Client: A tryptophan lies beside a pair of aspartates in this site on the plasminogen kringle domain of Notamacropus eugenii. How should I judge substitutions in a nanobody against it?

Target: DCKSGNGRNYRGTLSKTKSGITCQKWSDLSPHVPNYAPSKYPDAGLEKNYCRNPDDDVKGPWCYTTNPDIRYEYCDVPEC

Starting nanobody: EVQLVESGGGLVQPGRSLTLSCAASGFTVSNYIMGWYRQAPGKQRELVAAIRGEELIYIDSVRGRFTISRDNAKNSIYLQMNSLRPEDTALYYCARQGNRADPYDYRNYWGQGTQVTVSS

In silico complex, binder last:
């Protein structure tokens, strides 16, 4: 629903990027092979295809996209 | 400048083998997740195989038949395709996946593709 700060602790259910592309599941390997996967970062909240910020990006939560030409995009998670 | 040049495609009978090559320039292949993708007419491009560090990744339909490898000295990756089936027919692309440490690296980079046609 909303984030605090850069959203490193965001655990909401937004699953689309700011341009409207559906997020890839963090556990999937296609179309993008992830660097951040639930098996490697079990405490980062990498659930389903929800927008997350596992690497503390100052620009906020992001996801790998289901568009094979665009590896990742930021999500438009509102500030609390 | 990142460039990826695929080669080795062709027309082969079912059950035969092909080796695809991808020569990379402008970056070091061992520093990136490298992969092979394929696109059949009317379908979306799909992952076939990838190398992530020392980990080899395959989709289920090619596991046991295809082998991805990397030659760091030639800055190249390869796809050995054995026991080819008609459903493997596609345009095969080499890809370098983006690295979030570089803010401009949000896209995959693709080669031109090499056609593989498996037909009796």
């Amino acid at each position: 629903d909303c984030k605090s700060g850069n959203g490193r602790n965001y655990r909401g259910t937004l699953s689309k990027t700011k341009s409207g592309i559906t997020c890839q599941k963090w556990s999937d390997l296609s179309p993008h092979v992830p660097n951040y996967a639930p098996s490697k970062y079990p405490d980062a909240g990498l659930e389903k295809n929800y927008c997350r910020n596992p690497d503390d990006d100052v620009k906020g939560p992001w996801c790998y996209t289901t568009n094979p030409d665009i590896r990742y995009e930021y999500c438009d998670v509102p500030e609390c | 400048e990142v460039q990826l040049v695929e080669s080795g495609g062709g027309l082969v009978q079912p059950g035969r083998s092909l080796t695809l090559s991808c020569a990379a320039s402008g970056f070091t292949v061992s520093n990136y997740i490298m992969g092979w993708y394929r696109q059949a007419p009317g379908k979306q491009r799909e992952l076939v195989a990838a190398i992530r560090g020392e980990e080899l990744i395959y989709i289920d339909s090619v596991r046991g038949r295809f082998t991805i490898s990397r030659d760091n000295a030639k800055n190249s990756i390869y796809l050995q395709m054995n026991s080819l089936r008609p459903e493997d027919t596609a345009l095969y692309y080499c890809a370098r996946q983006g690295n979030r440490a570089d803010p401009y690296d949000y896209r995959n980079y693709w080669g031109q593709g090499t056609q593989v046609t498996v037909s009796s």

Consultant: The structures are computed, so every binding effect is a prediction rather than a measurement. Each trial is compared with the parent sequence, the best design so far. Numbering is sequential along each chain, not an antibody scheme.

Client: If the nanobody acquires Gln97Asn and Tyr106Lys in CDR3, which way does binding move?

Consultant: Downward, the prediction says. Gln97 hydrogen-bonds to target Arg71, and Tyr106 rests against target Tyr72. The variant cannot be placed reliably, so neither substitution can be singled out.

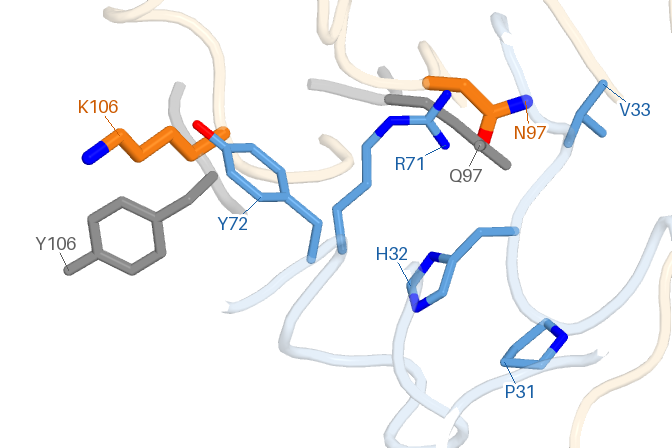
Gln97Asn and Tyr106Lys near target Arg71 and Tyr72, with old side chains gray, new ones orange and target residues blue. In every panel, a dashed line is a polar contact in that particular model; the description keeps to bonds found in a majority of the models.

Client: Is Tyr106Arg with Asn108Ser a neutral change?

Consultant: No, it's predicted to be beneficial, and both carry forward. Arg106 keeps the backbone bond to target Arg71 and adds a salt bridge to target Glu73. Ser108 still bonds to target His32 but releases target Pro68. This trial alone cannot divide the credit.

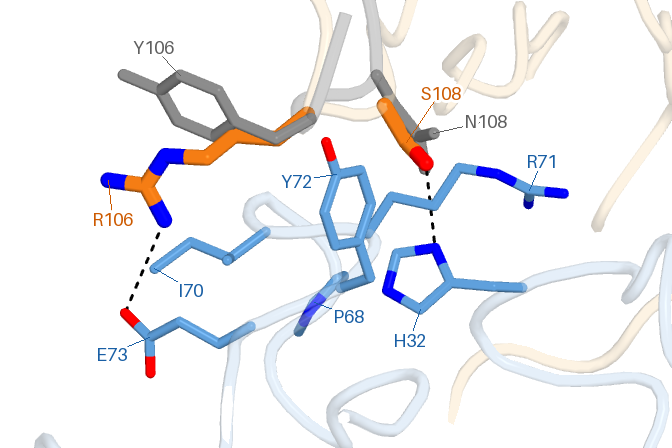
Tyr106Arg and Asn108Ser near target His32, Arg71 and Glu73.

Client: Would Arg52Val, Ala101Asp and Arg107Tyr together help or hurt?

Consultant: Help, by the prediction, so all join the parent sequence. In CDR2, Val52 gives up a hydrogen bond but removes a positive charge near target Lys40, plausibly easing repulsion. Tyr107 settles against target Ile70, while Asp101 finds no lasting contact. Their separate contributions are unknown.

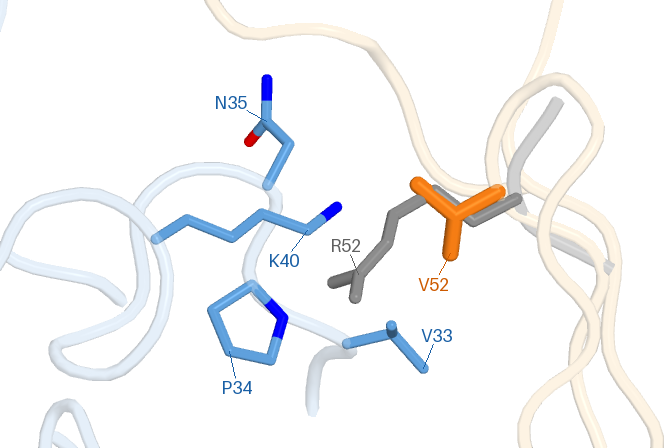
Arg52Val near target Val33, Pro34 and Lys40.

Client: Is the variant with Arg106Tyr and Ser108Val worse at binding?

Consultant: Yes, far worse in the model. Tyr106 adds contact with target Tyr74, but Val108 has no hydroxyl to bond with target His32. Framework Tyr37 also loses contacts. Either substitution could be responsible.

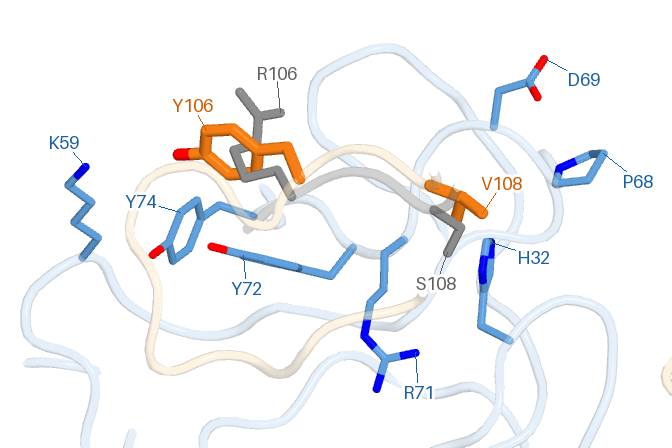
Arg106Tyr and Ser108Val near target His32, Arg71 and Tyr74.

Client: Which binds more strongly, Ser108Asn or the parent sequence?

Consultant: The parent sequence, by a wide predicted margin. Asparagine still reaches target His32, but trades the backbone pairing with target Asp69 for a bond to target Pro68. A compact hydroxyl side chain may seat this backbone better.

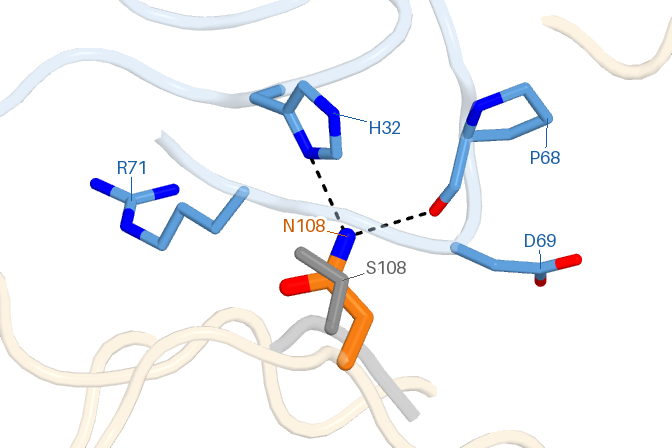
Ser108Asn near target His32, Pro68 and Asp69.

Client: Suppose the parent sequence acquires Gln97Leu. Where does binding go?

Consultant: Sharply downward, as modelled. Gln97 hydrogen-bonds to target Arg71 and the backbone of target Pro31 and Val33. Leucine's side chain cannot do that, which may be why no dependable binding arrangement emerges.

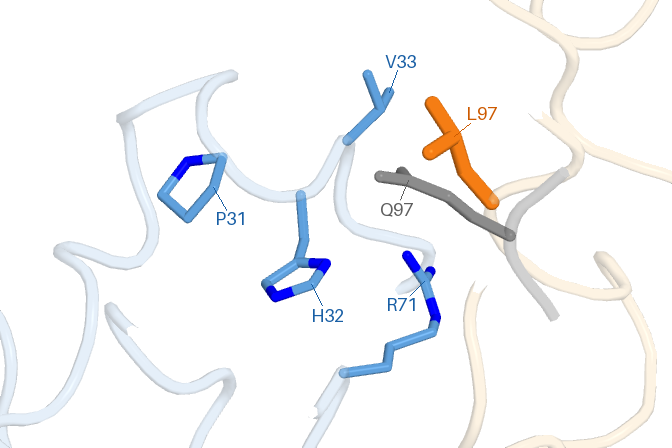
Gln97Leu near target Pro31, Val33 and Arg71.

Client: Are Ile57Val, Asn99Tyr and Tyr107Asp neutral as a set?

Consultant: No, they're predicted to be detrimental. Val57 stays peripheral and Tyr99 leans on target Asn35, but Asp107 gives up the packing against target Ile70. That loss, or an acid near target Asp69, could contribute, though nothing isolates it.

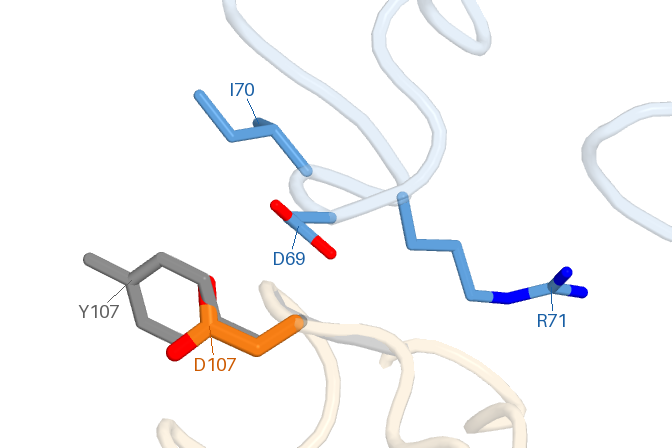
Tyr107Asp near target Asp69, Ile70 and Arg71.

Client: Does Arg106Met help or hurt?

Consultant: Neither, really, in the prediction, so arginine stays. Methionine preserves the backbone bond to target Arg71 and lies along target Tyr72 and Glu73. That suggests the positive charge is dispensable.

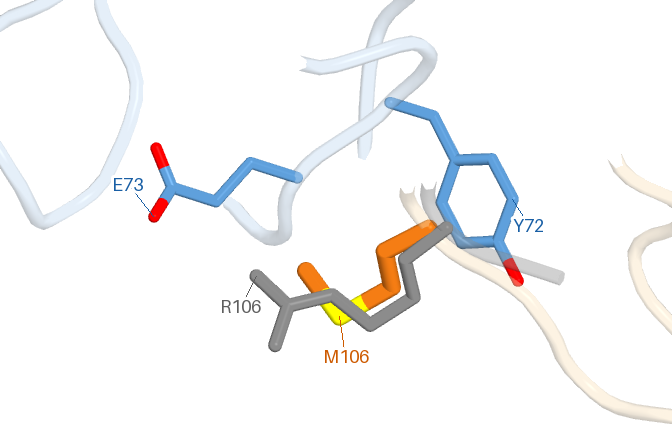
Arg106Met near target Tyr72 and Glu73.

Client: Does Glu55Trp with Tyr107Leu bind worse than the parent sequence?

Consultant: Yes, it's expected to. Leu107 still touches target Ile70, while Trp55 in CDR2 replaces a salt bridge to target Lys40 with packing. Losing the charge pair is a plausible cause, but the leucine may matter too.

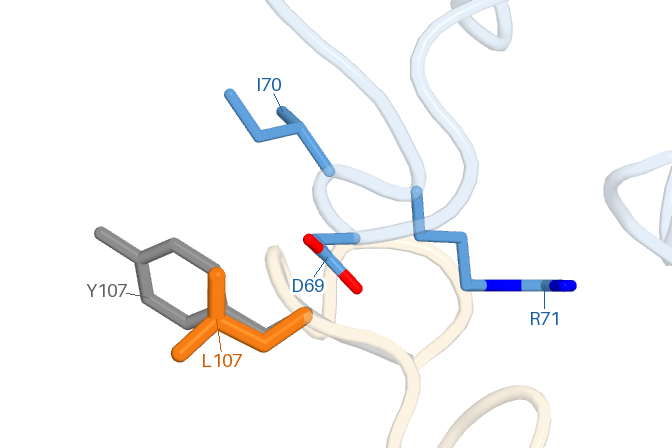
Tyr107Leu near target Asp69, Ile70 and Arg71.

Client: How does Ser108Thr rank against the parent sequence?

Consultant: The variant appears stronger in the model and becomes the parent sequence. Threonine keeps the bonds to target His32 and Asp69 and also presses against that histidine. Its extra methyl group probably improves the fit without sacrificing the hydroxyl.

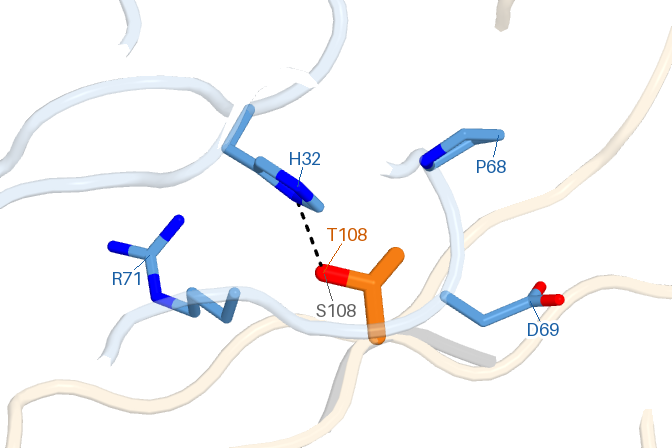
Ser108Thr near target His32 and Asp69.

Client: Which way would Asn99Trp move binding?

Consultant: Probably nowhere; the prediction stays flat, and asparagine remains. Both residues bond to target Asn35 through their backbone, and the ring's added contact there brings no evident gain.

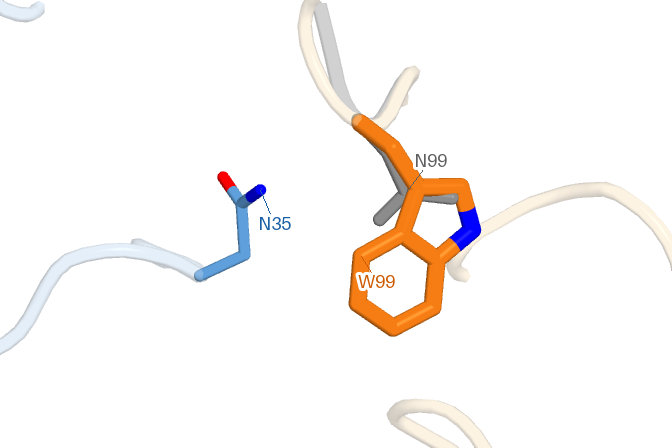
Asn99Trp near target Asn35.

Client: Is Arg106Trp neutral?

Consultant: No, it's computed to be highly detrimental. Tryptophan keeps the contacts with target Arg71 and Tyr72 and reaches target Tyr74, while binder Asn99 loses its bond to target Asn35. A bulky ring may disturb the rest of CDR3.

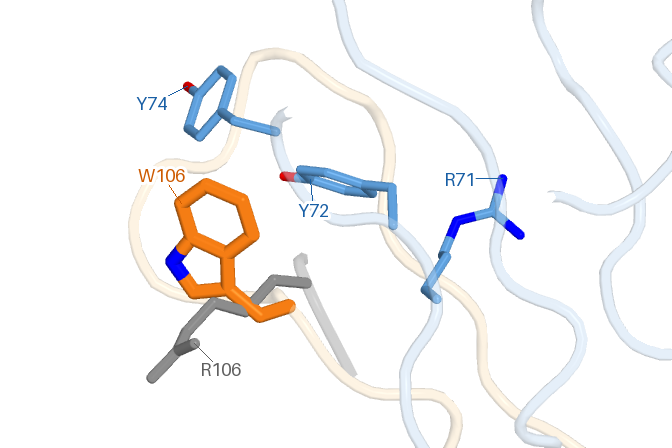
Arg106Trp near target Arg71, Tyr72 and Tyr74.

Client: Would Asp102Asn help or hurt?

Consultant: Hurt, according to the model. Asp102 in CDR3 only grazes target Tyr72, and asparagine makes no stable contact, so its direct contacts don't explain the result.

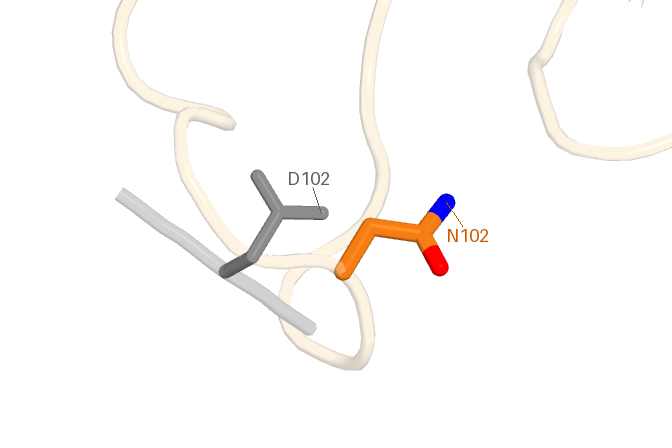
Asp102Asn, with no target residue close enough to draw.

Client: Is Asp102Asn combined with Thr108Ser worse than the parent sequence?

Consultant: Yes, predicted binding is worse. Serine keeps the hydrogen bonds but loses threonine's packing against target His32, and Asn102 again has no steady partner. This agrees with the single substitutions at both positions.

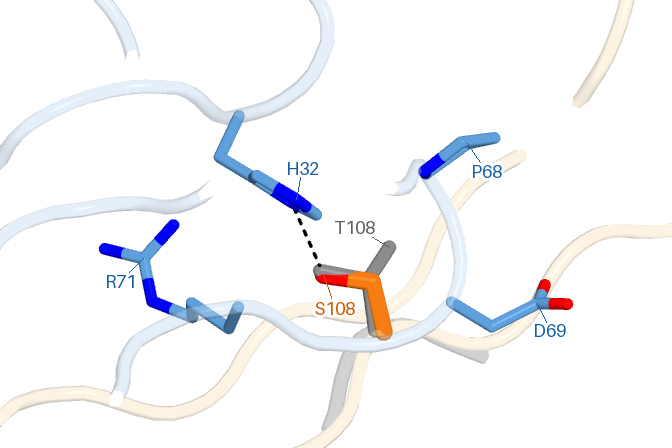
Thr108Ser near target His32 and Asp69.

Client: Which is stronger, the parent sequence or a variant with Glu55Gln, Asn99Gly and Asp105Tyr?

Consultant: The parent sequence is predicted to be much stronger. Gln55 reduces the salt bridge with target Lys40 to a hydrogen bond, Gly99 loses the bond to target Asn35, and Tyr105 stays marginal. Lost charge pairing or a looser loop could each play a part.

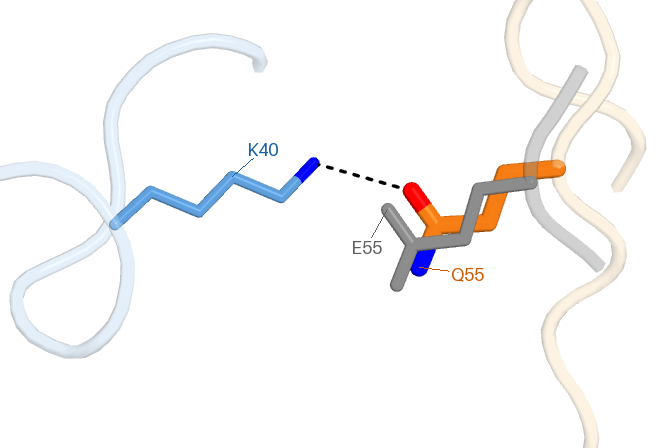
Glu55Gln near target Lys40.

Client: With Arg106Leu, where would binding head?

Consultant: Steeply downward, the model suggests. Leucine retains the contacts with target Arg71 and Tyr72, so those don't explain it. Elsewhere, binder Ile33, Ala50 and Asn99 lose contacts with target Val33 or Asn35. Perhaps a branched side chain shifts how the nanobody sits, in a way methionine does not.

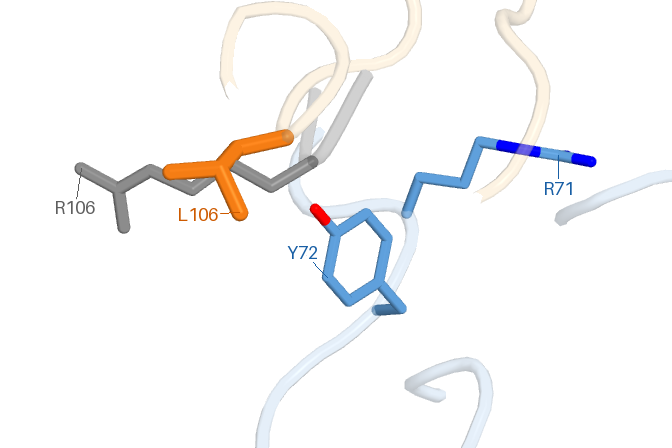
Arg106Leu near target Arg71 and Tyr72.

Client: Is Arg100His a neutral change?

Consultant: No, it's predicted to be very detrimental. Arg100 in CDR3 lies against target Trp62 and Tyr72 and forms salt bridges with target Asp55 and Asp57. Histidine touches the same residues, but hydrogen bonds replace the salt bridges. Shorter and mostly uncharged, it probably suits this acidic pocket poorly.

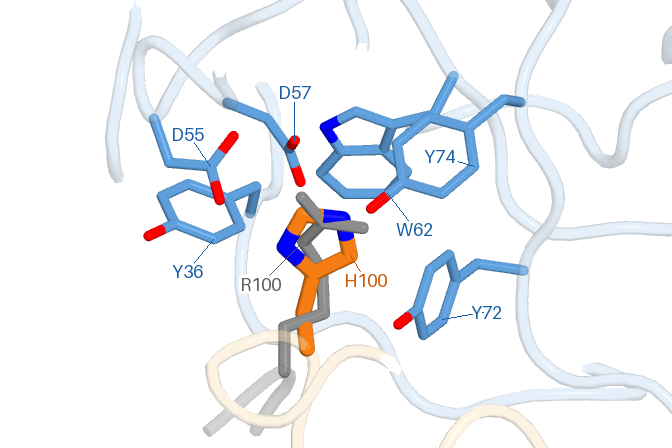
Arg100His near target Asp55, Asp57, Trp62 and Tyr72.

Client: Which design comes out best overall?

Consultant: The one carrying Arg52Val, Ala101Asp, Tyr106Arg, Arg107Tyr and Asn108Thr. It is predicted to bind far better than the start, with moderate confidence in the modelled interface.

Final nanobody: EVQLVESGGGLVQPGRSLTLSCAASGFTVSNYIMGWYRQAPGKQRELVAAIVGEELIYIDSVRGRFTISRDNAKNSIYLQMNSLRPEDTALYYCARQGNRDDPYDRYTYWGQGTQVTVSS

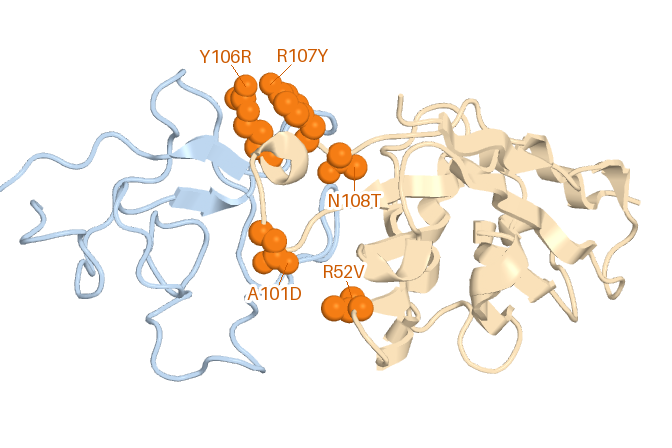
The whole final complex, with the target pale blue, the binder pale orange and side chains that differ from the start as orange spheres.

Client: So what does this target want from a binder?

Consultant: The predictions favor an interface led by CDR3. Arg100 supplies a long, positive side chain for the pocket of aspartates and aromatic rings, and Gln97 offers an amide to target Arg71 and the nearby backbone. Position 108 does best with a small hydroxyl side chain against target His32, threonine ahead of serine. Position 106 pairs with the target through its backbone and seems to prefer a flexible, unbranched side chain, arginine or methionine.

Around these, binder Ile33, Tyr37, Leu47 and Ala50 cover the target loop containing Val33, though no trial varies them. The predictions also favor keeping Asp102, for unclear reasons. Support for Glu55, Tyr107 and an uncharged position 52 is less certain, since it comes from combined substitutions.

They argue against histidine at 100, leucine at 97, asparagine at 108, and leucine or tryptophan at 106. Extra contact from a large ring is not enough by itself to improve predicted binding.